Varying a minibinder against OhrA

The surface covered by this binder consisted of an exposed beta strand, a neighbouring helix and the adjoining loops of OhrA, an organic hydroperoxide resistance protein from Deinococcus. Nothing was measured in the laboratory: all structures and effects on binding were computed.

The target sequence: MTTSDAKPLFTATSDVQGGRTGQAQVGRDRLPVTLRPANSSAQGADPEELFAAGYASCFLSALQSVARRDGVTVGGTPQARAHVSLHQDPQGYSLSVLMQVYLPDTPLETGEALLRAAHAVCPYSRAVAGNVPVELELHAQPF

The starting binder, 76 residues long: QDIDYRNLELFVFIRPNGRAEIVMRDRRTGKEARYTLEELKRAARKGRGDSRDRRFYRAFRRRYRRFRGRDSEVDQ

The two are predicted to dock like this:
Amino acid sequence: MTTSDAKPLFTATSDVQGGRTGQAQVGRDRLPVTLRPANSSAQGADPEELFAAGYASCFLSALQSVARRDGVTVGGTPQARAHVSLHQDPQGYSLSVLMQVYLPDTPLETGEALLRAAHAVCPYSRAVAGNVPVELELHAQPF
Amino acid sequence: QDIDYRNLELFVFIRPNGRAEIVMRDRRTGKEARYTLEELKRAARKGRGDSRDRRFYRAFRRRYRRFRGRDSEVDQ
């Protein structure tokens, strides 16, 4: 059997019309999302908010996966709050990320190790490695 | 200006290439106090001197239950 037969686990598809002002149909269920700039009063999301939601969700999944791999119990429901900042410089636009995580009933050193391990394997973290600064915080209280 | 330890967030800031820092941030002003785990362990031991370190340690200890586990060197 050759490696040319390797297939992705799955492929997610979303459609977008317009841009920062526009519309999206997200995923197989075509969830409608109105796209609007960060300073708009309209109900909707901007591209950085969508990136933040996807990243936070994926980060928590990666964290729970490494916890299972390492035999570590995480109590309750983990929470994440991702902050995605847009920057501008002469070369164009760039992003930075602050990933804040709350892990119920988890010892400090265990939680730190879990965040580091999650960051190492998380698909979003790997996608932005070497390009987008990502900072991690383990919070003692829920958001 | 001193941190108001009565109204704090407690978190651990994790550097990609460095030591984690334990941070207590005043929710109202944004002012922070930062300690490494080793500094916090030192502040917990008998005979250490700086009163700021003792206040930070006490504030941390009051909130440490959320980080509580088998290693309780800072939990006293």
């Amino acid at each position: 059997m050759t490696t040319s037969d390797a297939k992705p686990l799955f492929t997610a598809t979303s459609d977008v019309q317009g841009g920062r002002t526009g519309q999206a149909q997200v995923g197989r269920d075509r969830l409608p999302v109105t796209l609007r700039p960060a300073n708009s009063s309209a109900q909707g999301a901007d591209p950085e908010e969508l990136f933040a939601a996807g990243y936070a969700s994926c980060f928590l999944s990666a964290l729970q996966s490494v916890a299972r791999r390492d035999g570590v119990t995480v109590g309750g429901t983990p929470q994440a709050r991702a902050h995605v900042s847009l920057h501008q410089d002469p070369q164009g636009y760039s992003l930075s990320v602050l990933m804040q995580v709350y892990l119920p009933d988890t010892p400090l050193e265990t939680g730190e190790a879990l965040l580091r391990a999650a960051h190492a394997v998380c698909p979003y973290s790997r996608a932005v490695a070497g390009n987008v600064p990502v900072e991690l915080e383990l919070h003692a209280q829920p958001f | 200006q001193d941190i108001d330890y009565r109204n704090l967030e407690l978190f651990v800031f994790i550097r990609p290439n460095g030591r984690a820092e334990i941070v207590m941030r005043d929710r109202r002003t944004g002012k922070e106090a930062r300690y490494t785990l080793e500094e916090l362990k030192r502040a917990a031991r008998k005979g250490r001197g700086d009163s700021r370190d003792r206040r930070f340690y006490r504030a941390f200890r009051r909130r440490y239950r959320r980080f509580r586990g088998r290693d309780s060197e800072v939990d006293q």

The binder's first strand ran alongside the target strand, with Leu10, Val12 and Ile14 forming backbone hydrogen bonds to the target's Ala140, Leu138 and Leu136, respectively. Its second helix lay against target Leu108. Each candidate carried one replacement in the binder and was compared with the best design so far, from which it was made.

The first candidate changed Ile14 to Val. Besides pairing with the target strand, the isoleucine had rested against Glu112, Leu115, Arg116 and Leu136 of OhrA. Predicted binding was weaker, and the replacement was dropped. No reliable bound structure emerged, but valine is one carbon shorter and may have filled the space between the target's helix and strand less well.

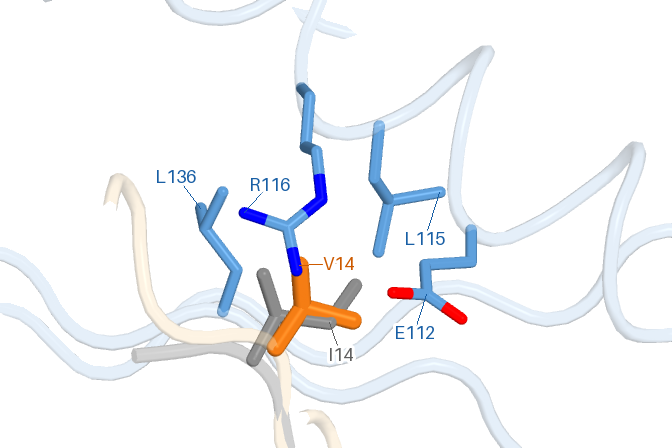
Ile14 to Val, with the old side chain in gray, the new one in orange, and target Glu112, Leu115, Arg116 and Leu136 in blue. Each close-up shows one of several predicted models, with close polar atoms joined by dashes; the discussion ignores those that don't recur across predictions.

Leu10 to Ser altered a strand residue that touched target Ala140 and made backbone hydrogen bonds with it and Gln141. The predicted loss was large, and the binder could not be placed with confidence. Serine can form the same backbone bonds, so the likely cause was its lack of nonpolar bulk or a less stable strand.

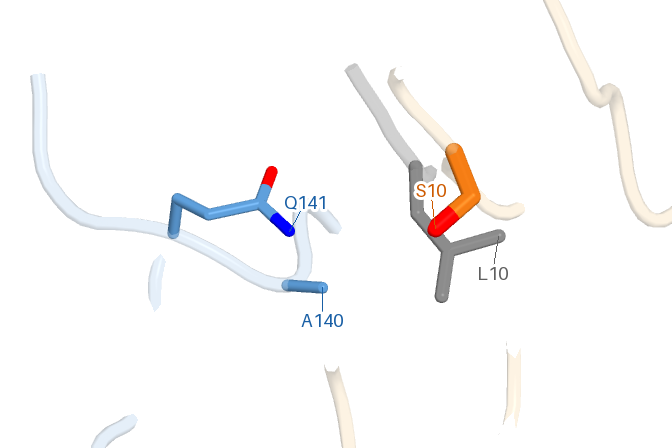
Leu10 to Ser, beside target Ala140 and Gln141.

Phe13 to Tyr added a hydroxyl to a ring on the first strand that leaned on target Glu135. Predicted binding was about the same, and phenylalanine stayed. The tyrosine kept that contact and also hydrogen bonded to the glutamate, perhaps gaining little over the bonds both groups could make with water.

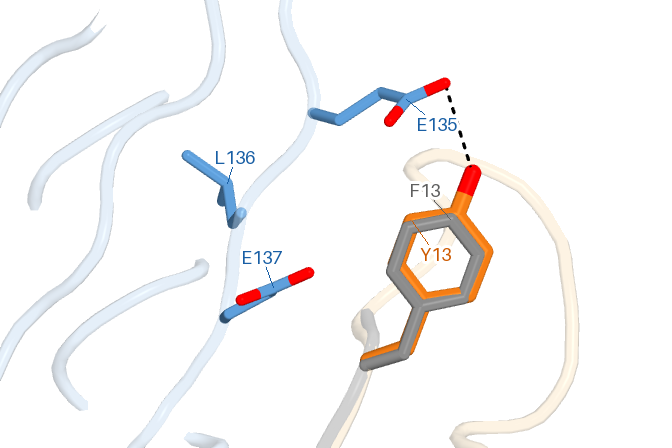
Phe13 to Tyr, opposite target Glu135, Leu136 and Glu137.

On the same face of the strand, Phe11 to Arg replaced a ring lying across target Glu137 and His139. This candidate was a far poorer predicted binder and gave no dependable bound structure. Although arginine can pair with glutamate, the position seemed to need a nonpolar surface more than a flexible, charged chain.

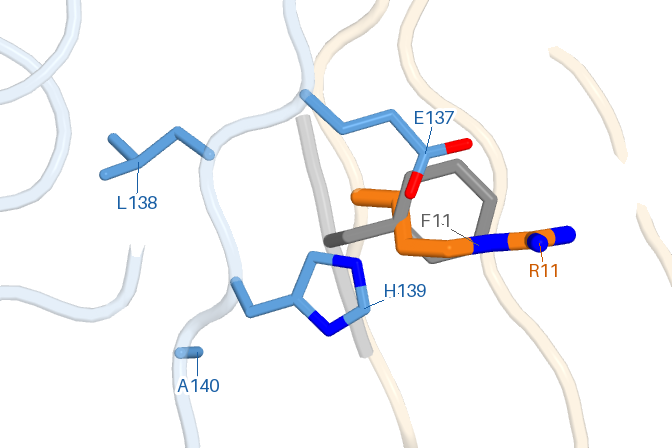
Phe11 to Arg, with target residues Glu137 through Ala140.

Phe13 to Ser removed the ring that rested on target Glu135. The predicted effect was positive, and this became the best design so far. Serine hydrogen bonded to Glu135 and binder Pro16 reached target Pro133, while the binder's Leu10, Arg15 and Phe60 lost contacts with target Gln141, Arg116 and Leu108, respectively. Since tyrosine had also bonded to Glu135, the advantage probably lay in serine's small size, which may have let the strand and following loop settle differently.

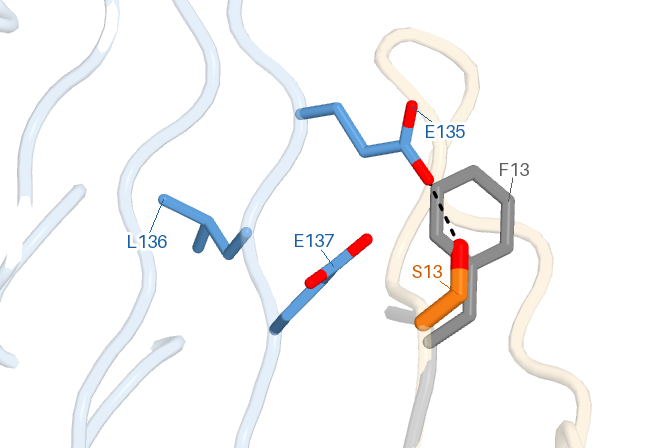
Phe13 to Ser, opposite target Glu135, Leu136 and Glu137.

In the second helix, Phe67 to Tyr changed a residue that now touched target Leu108, Leu138, His139 and Ala140 and shared a backbone hydrogen bond with Leu108. The predicted effect was neutral, so the replacement was not kept. Tyrosine contacted only Leu108 and Glu109 and lacked the backbone bond, though binder Phe60 returned to Leu108. The gains and losses may have cancelled.

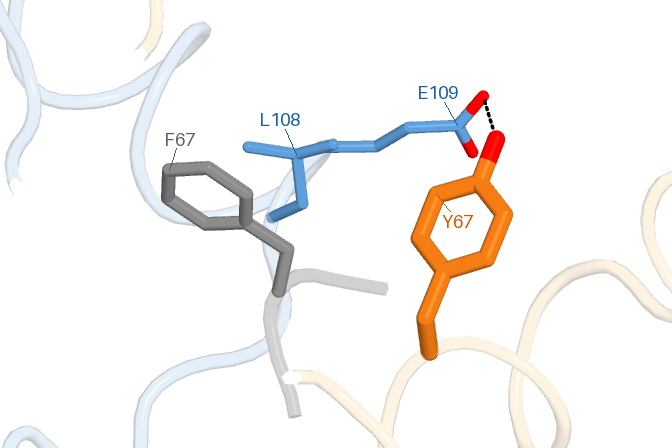
Phe67 to Tyr near target Leu108 and Glu109, with the earlier binder superimposed on the new pose.

Phe11 to Val put a smaller side chain where the ring had met target Glu137 and His139. Expected affinity hardly moved, and Phe11 remained. Valine kept both contacts. Binder Arg25 and Arg34 formed salt bridges with target Glu137 and Glu135, while Leu10 lost its backbone bond to target Ala140. Set beside the arginine result, this suggested that a nonpolar residue suited to a strand was enough, with or without a ring.

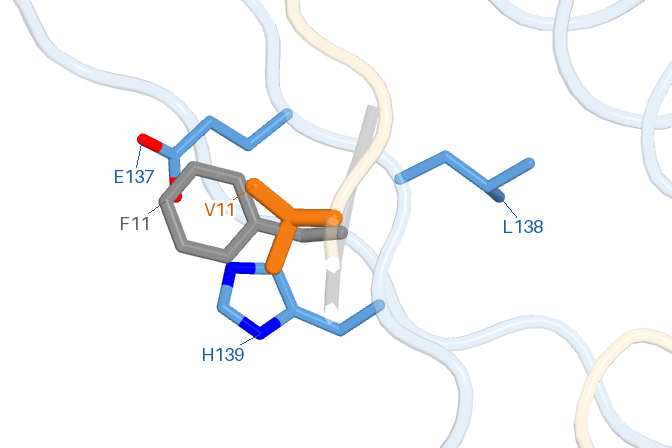
Phe11 to Val, beside target Glu137, Leu138 and His139.

Phe67 to Trp enlarged the ring that sat against target Leu108, Leu138, His139 and Ala140. Predicted binding was stronger, and Trp67 was carried forward with Ser13. The tryptophan spanned target Pro107, Leu108, His139 and Ala140, and binder Arg68 gained a salt bridge to target Glu109. The broader ring probably covered this largely nonpolar patch more fully than phenylalanine or tyrosine could.

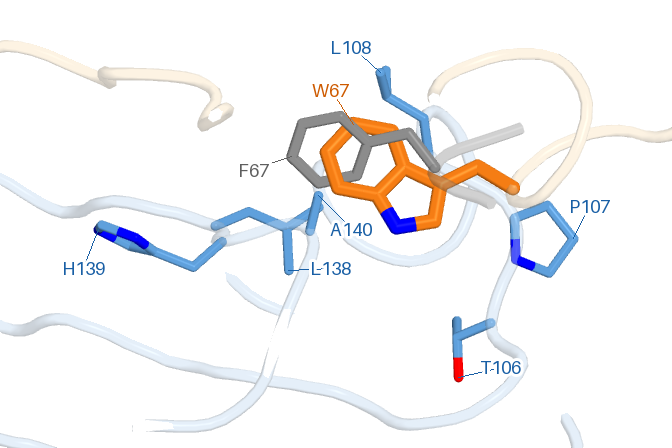
Phe67 to Trp, among target Thr106, Pro107, Leu108, Leu138, His139 and Ala140.

Leu10 to Trp brought the same large ring to the strand position that touched target Ala140 and paired with its backbone. The replacement was expected to reduce affinity and was set aside. Tryptophan reached both Leu108 and Ala140 of the target, but the backbone bond disappeared. Its bulk may have pushed the strands apart, making leucine a better fit than either this ring or the small serine.

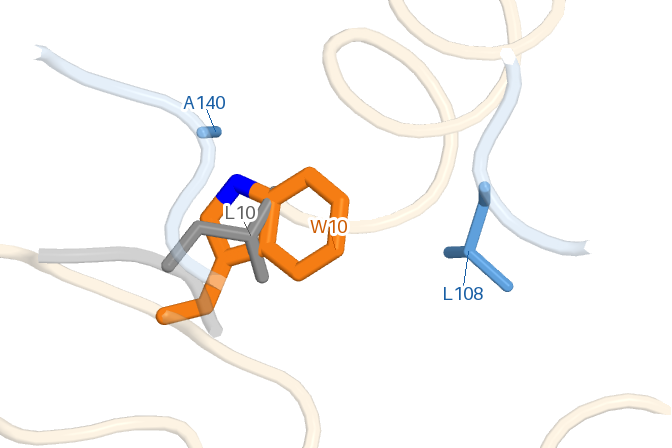
Leu10 to Trp, next to target Leu108 and Ala140.

Arg68 to Lys kept the positive charge of a second-helix residue that lay against target Glu109 in a salt bridge. There was no clear predicted gain or loss. Lysine left the glutamate and only grazed target Asp105 and Pro107, which implied that the salt bridge had contributed little.

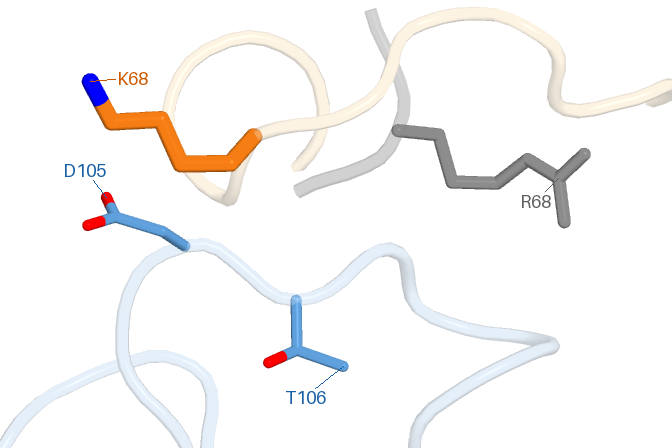
Arg68 to Lys near target Asp105 and Thr106, with the earlier binder overlaid on the new pose.

In the loop after the first strand, Pro16 to Ala trimmed a residue nestled against target Pro133, Val134 and Glu135. Predicted binding held about level, and proline was retained. Alanine merely brushed Val134 and Glu135, and binder Ser13 lost its hydrogen bond to Glu135. The contacts did not explain why these losses cost so little.

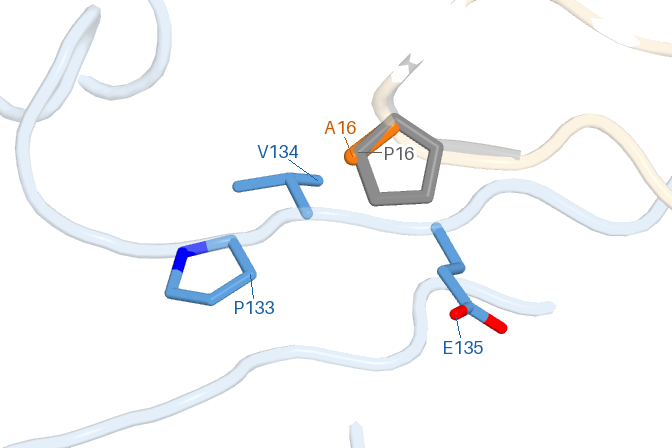
Pro16 to Ala, alongside target Pro133, Val134 and Glu135.

Arg68 to Asn exchanged the salt-bridge partner of target Glu109 for a short, neutral amide. The candidate was a comparable predicted binder and was not adopted. Asparagine touched target Leu108 and hydrogen bonded to its backbone, and binder Ile22 also met Leu108. Binder Glu73, however, approached Glu109, and repulsion between them may have offset the new contacts.

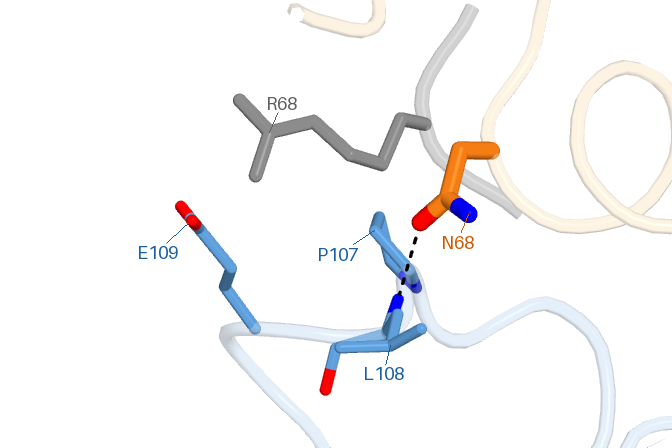
Arg68 to Asn, with target Pro107, Leu108 and Glu109.

Arg68 to Tyr put an aromatic ring in place of the same link to target Glu109. Expected affinity was essentially unchanged, leaving arginine in place. Tyrosine lay on target Thr106 and Ala140, while binder Trp67 lost contact with target Leu108 and His139 and binder Glu73 again neared Glu109. With such different residues faring alike, position 68 appeared to be permissive.

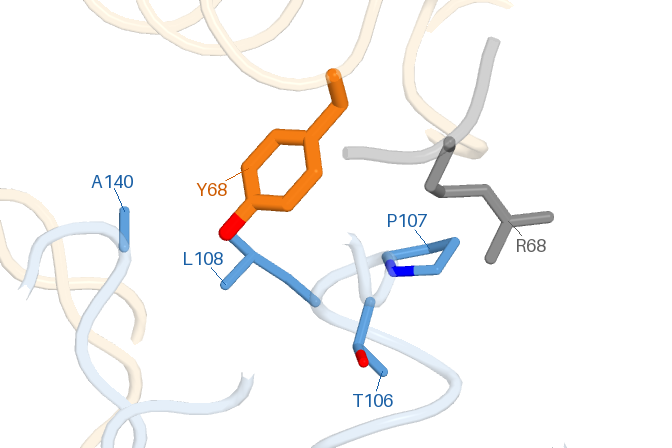
Arg68 to Tyr near target Thr106, Pro107, Leu108 and Ala140, with the earlier binder fitted onto the new pose.

Also in the second helix, Arg63 to Lys changed a residue in only glancing contact with target Gln141. The predicted effect was negligible, and the replacement was not kept. Lysine made no consistent contact with the target, as might be expected at a peripheral position.

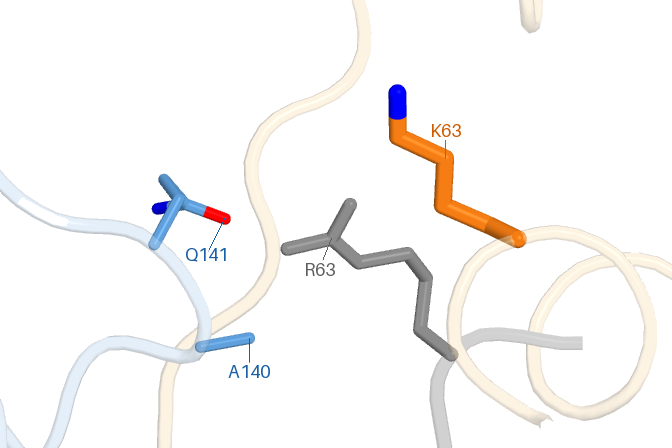
Arg63 to Lys, shown with target Ala140 and Gln141.

Pro16 to Leu placed a larger side chain where proline met target Pro133, Val134 and Glu135. The result was a predicted loss. Leucine only skimmed target Arg116, and the binder's Ser13 and Arg68 lost their polar links to target Glu135 and Glu109, although its Ile14 and Arg15 gained contacts on the target helix. Because alanine had been tolerated, leucine's bulk was a likelier cause than the missing proline ring.

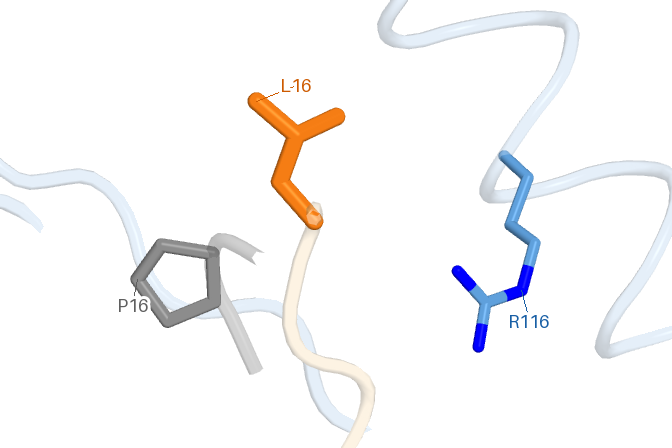
Pro16 to Leu near target Arg116, with the earlier binder superimposed on the new pose.

Leu8 to Pro altered the loop before the first strand, where leucine had lightly touched target Gln141. This replacement was expected to enhance affinity, and it joined Ser13 and Trp67 in the best design so far. Proline made no persistent target contact, though binder Phe60 regained target Leu108. The contacts offered little explanation, but proline restricts the backbone and may have steadied the entry into the strand.

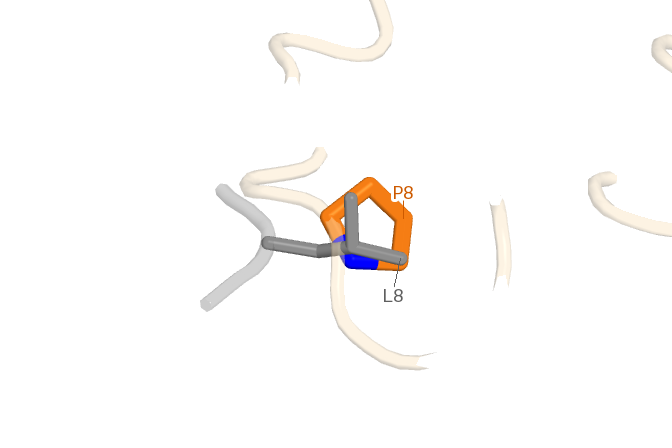
Leu8 to Pro, with no target residue near enough to be drawn.

Ser13 to Asp substituted a carboxylate for the hydroxyl that hydrogen bonded to target Glu135. Predicted binding was much weaker, and serine stayed. Aspartate set a negative charge beside the glutamate, and binder Pro16 came away from target Pro133, Val134 and Glu135. Repulsion probably displaced this end of the interface, outweighing new contacts made by binder Glu9, Ile14 and Arg15.

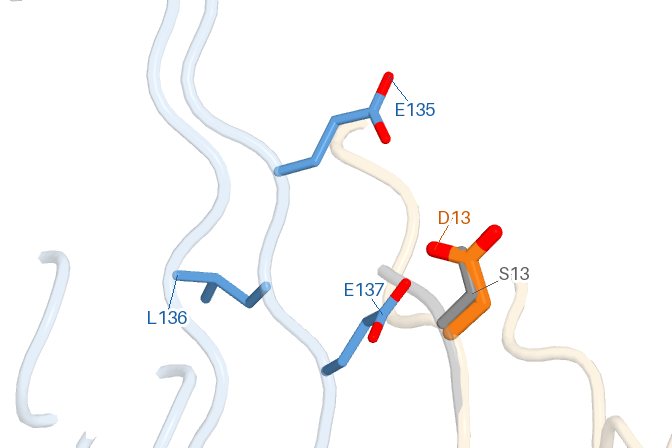
Ser13 to Asp, opposite target Glu135, Leu136 and Glu137.

The best design overall combined Leu8 to Pro, Phe13 to Ser and Phe67 to Trp. It was a far better predicted binder than the start, and its interface was modelled with confidence.

The final sequence: QDIDYRNPELFVSIRPNGRAEIVMRDRRTGKEARYTLEELKRAARKGRGDSRDRRFYRAFRRRYRRWRGRDSEVDQ

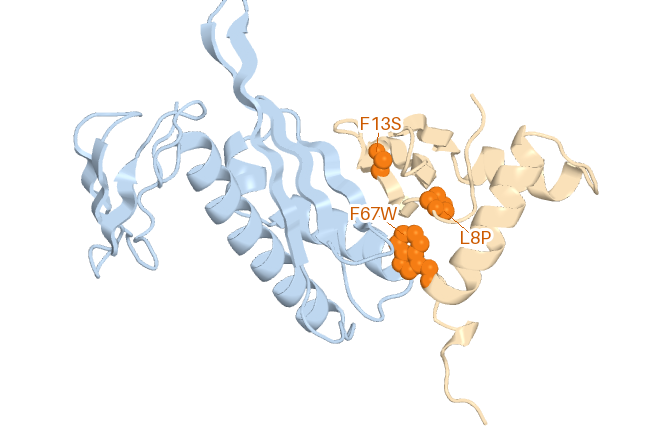
The final complex, with the target in pale blue, the binder in pale orange and the side chains that differ from the start as orange spheres.

The predictions favored a binder that paired its backbone with target Ala140, Leu138 and Leu136 through positions 10, 12 and 14. Along that strand they preferred a medium-sized nonpolar leucine at 10, a nonpolar phenylalanine or valine at 11, a small, neutral serine at 13 facing target Glu135, and the full reach of isoleucine at 14. In the flanking loops, proline was favored at 8, and a compact proline or alanine suited 16.

The other main contact centred on target Leu108, which binder Val12, Phe60, Tyr64 and Trp67 surrounded in the final model. Tryptophan was the preferred ring at 67, where it also covered target Leu138, His139 and Ala140 and hydrogen bonded to the backbone of target Thr106. Binder positions 63 and 68 were indifferent to the replacements tried. The predictions argued against a small polar or very bulky residue at 10, a shorter side chain at 14, leucine at 16, arginine at 11, and a negative charge at 13 beside the target's glutamate.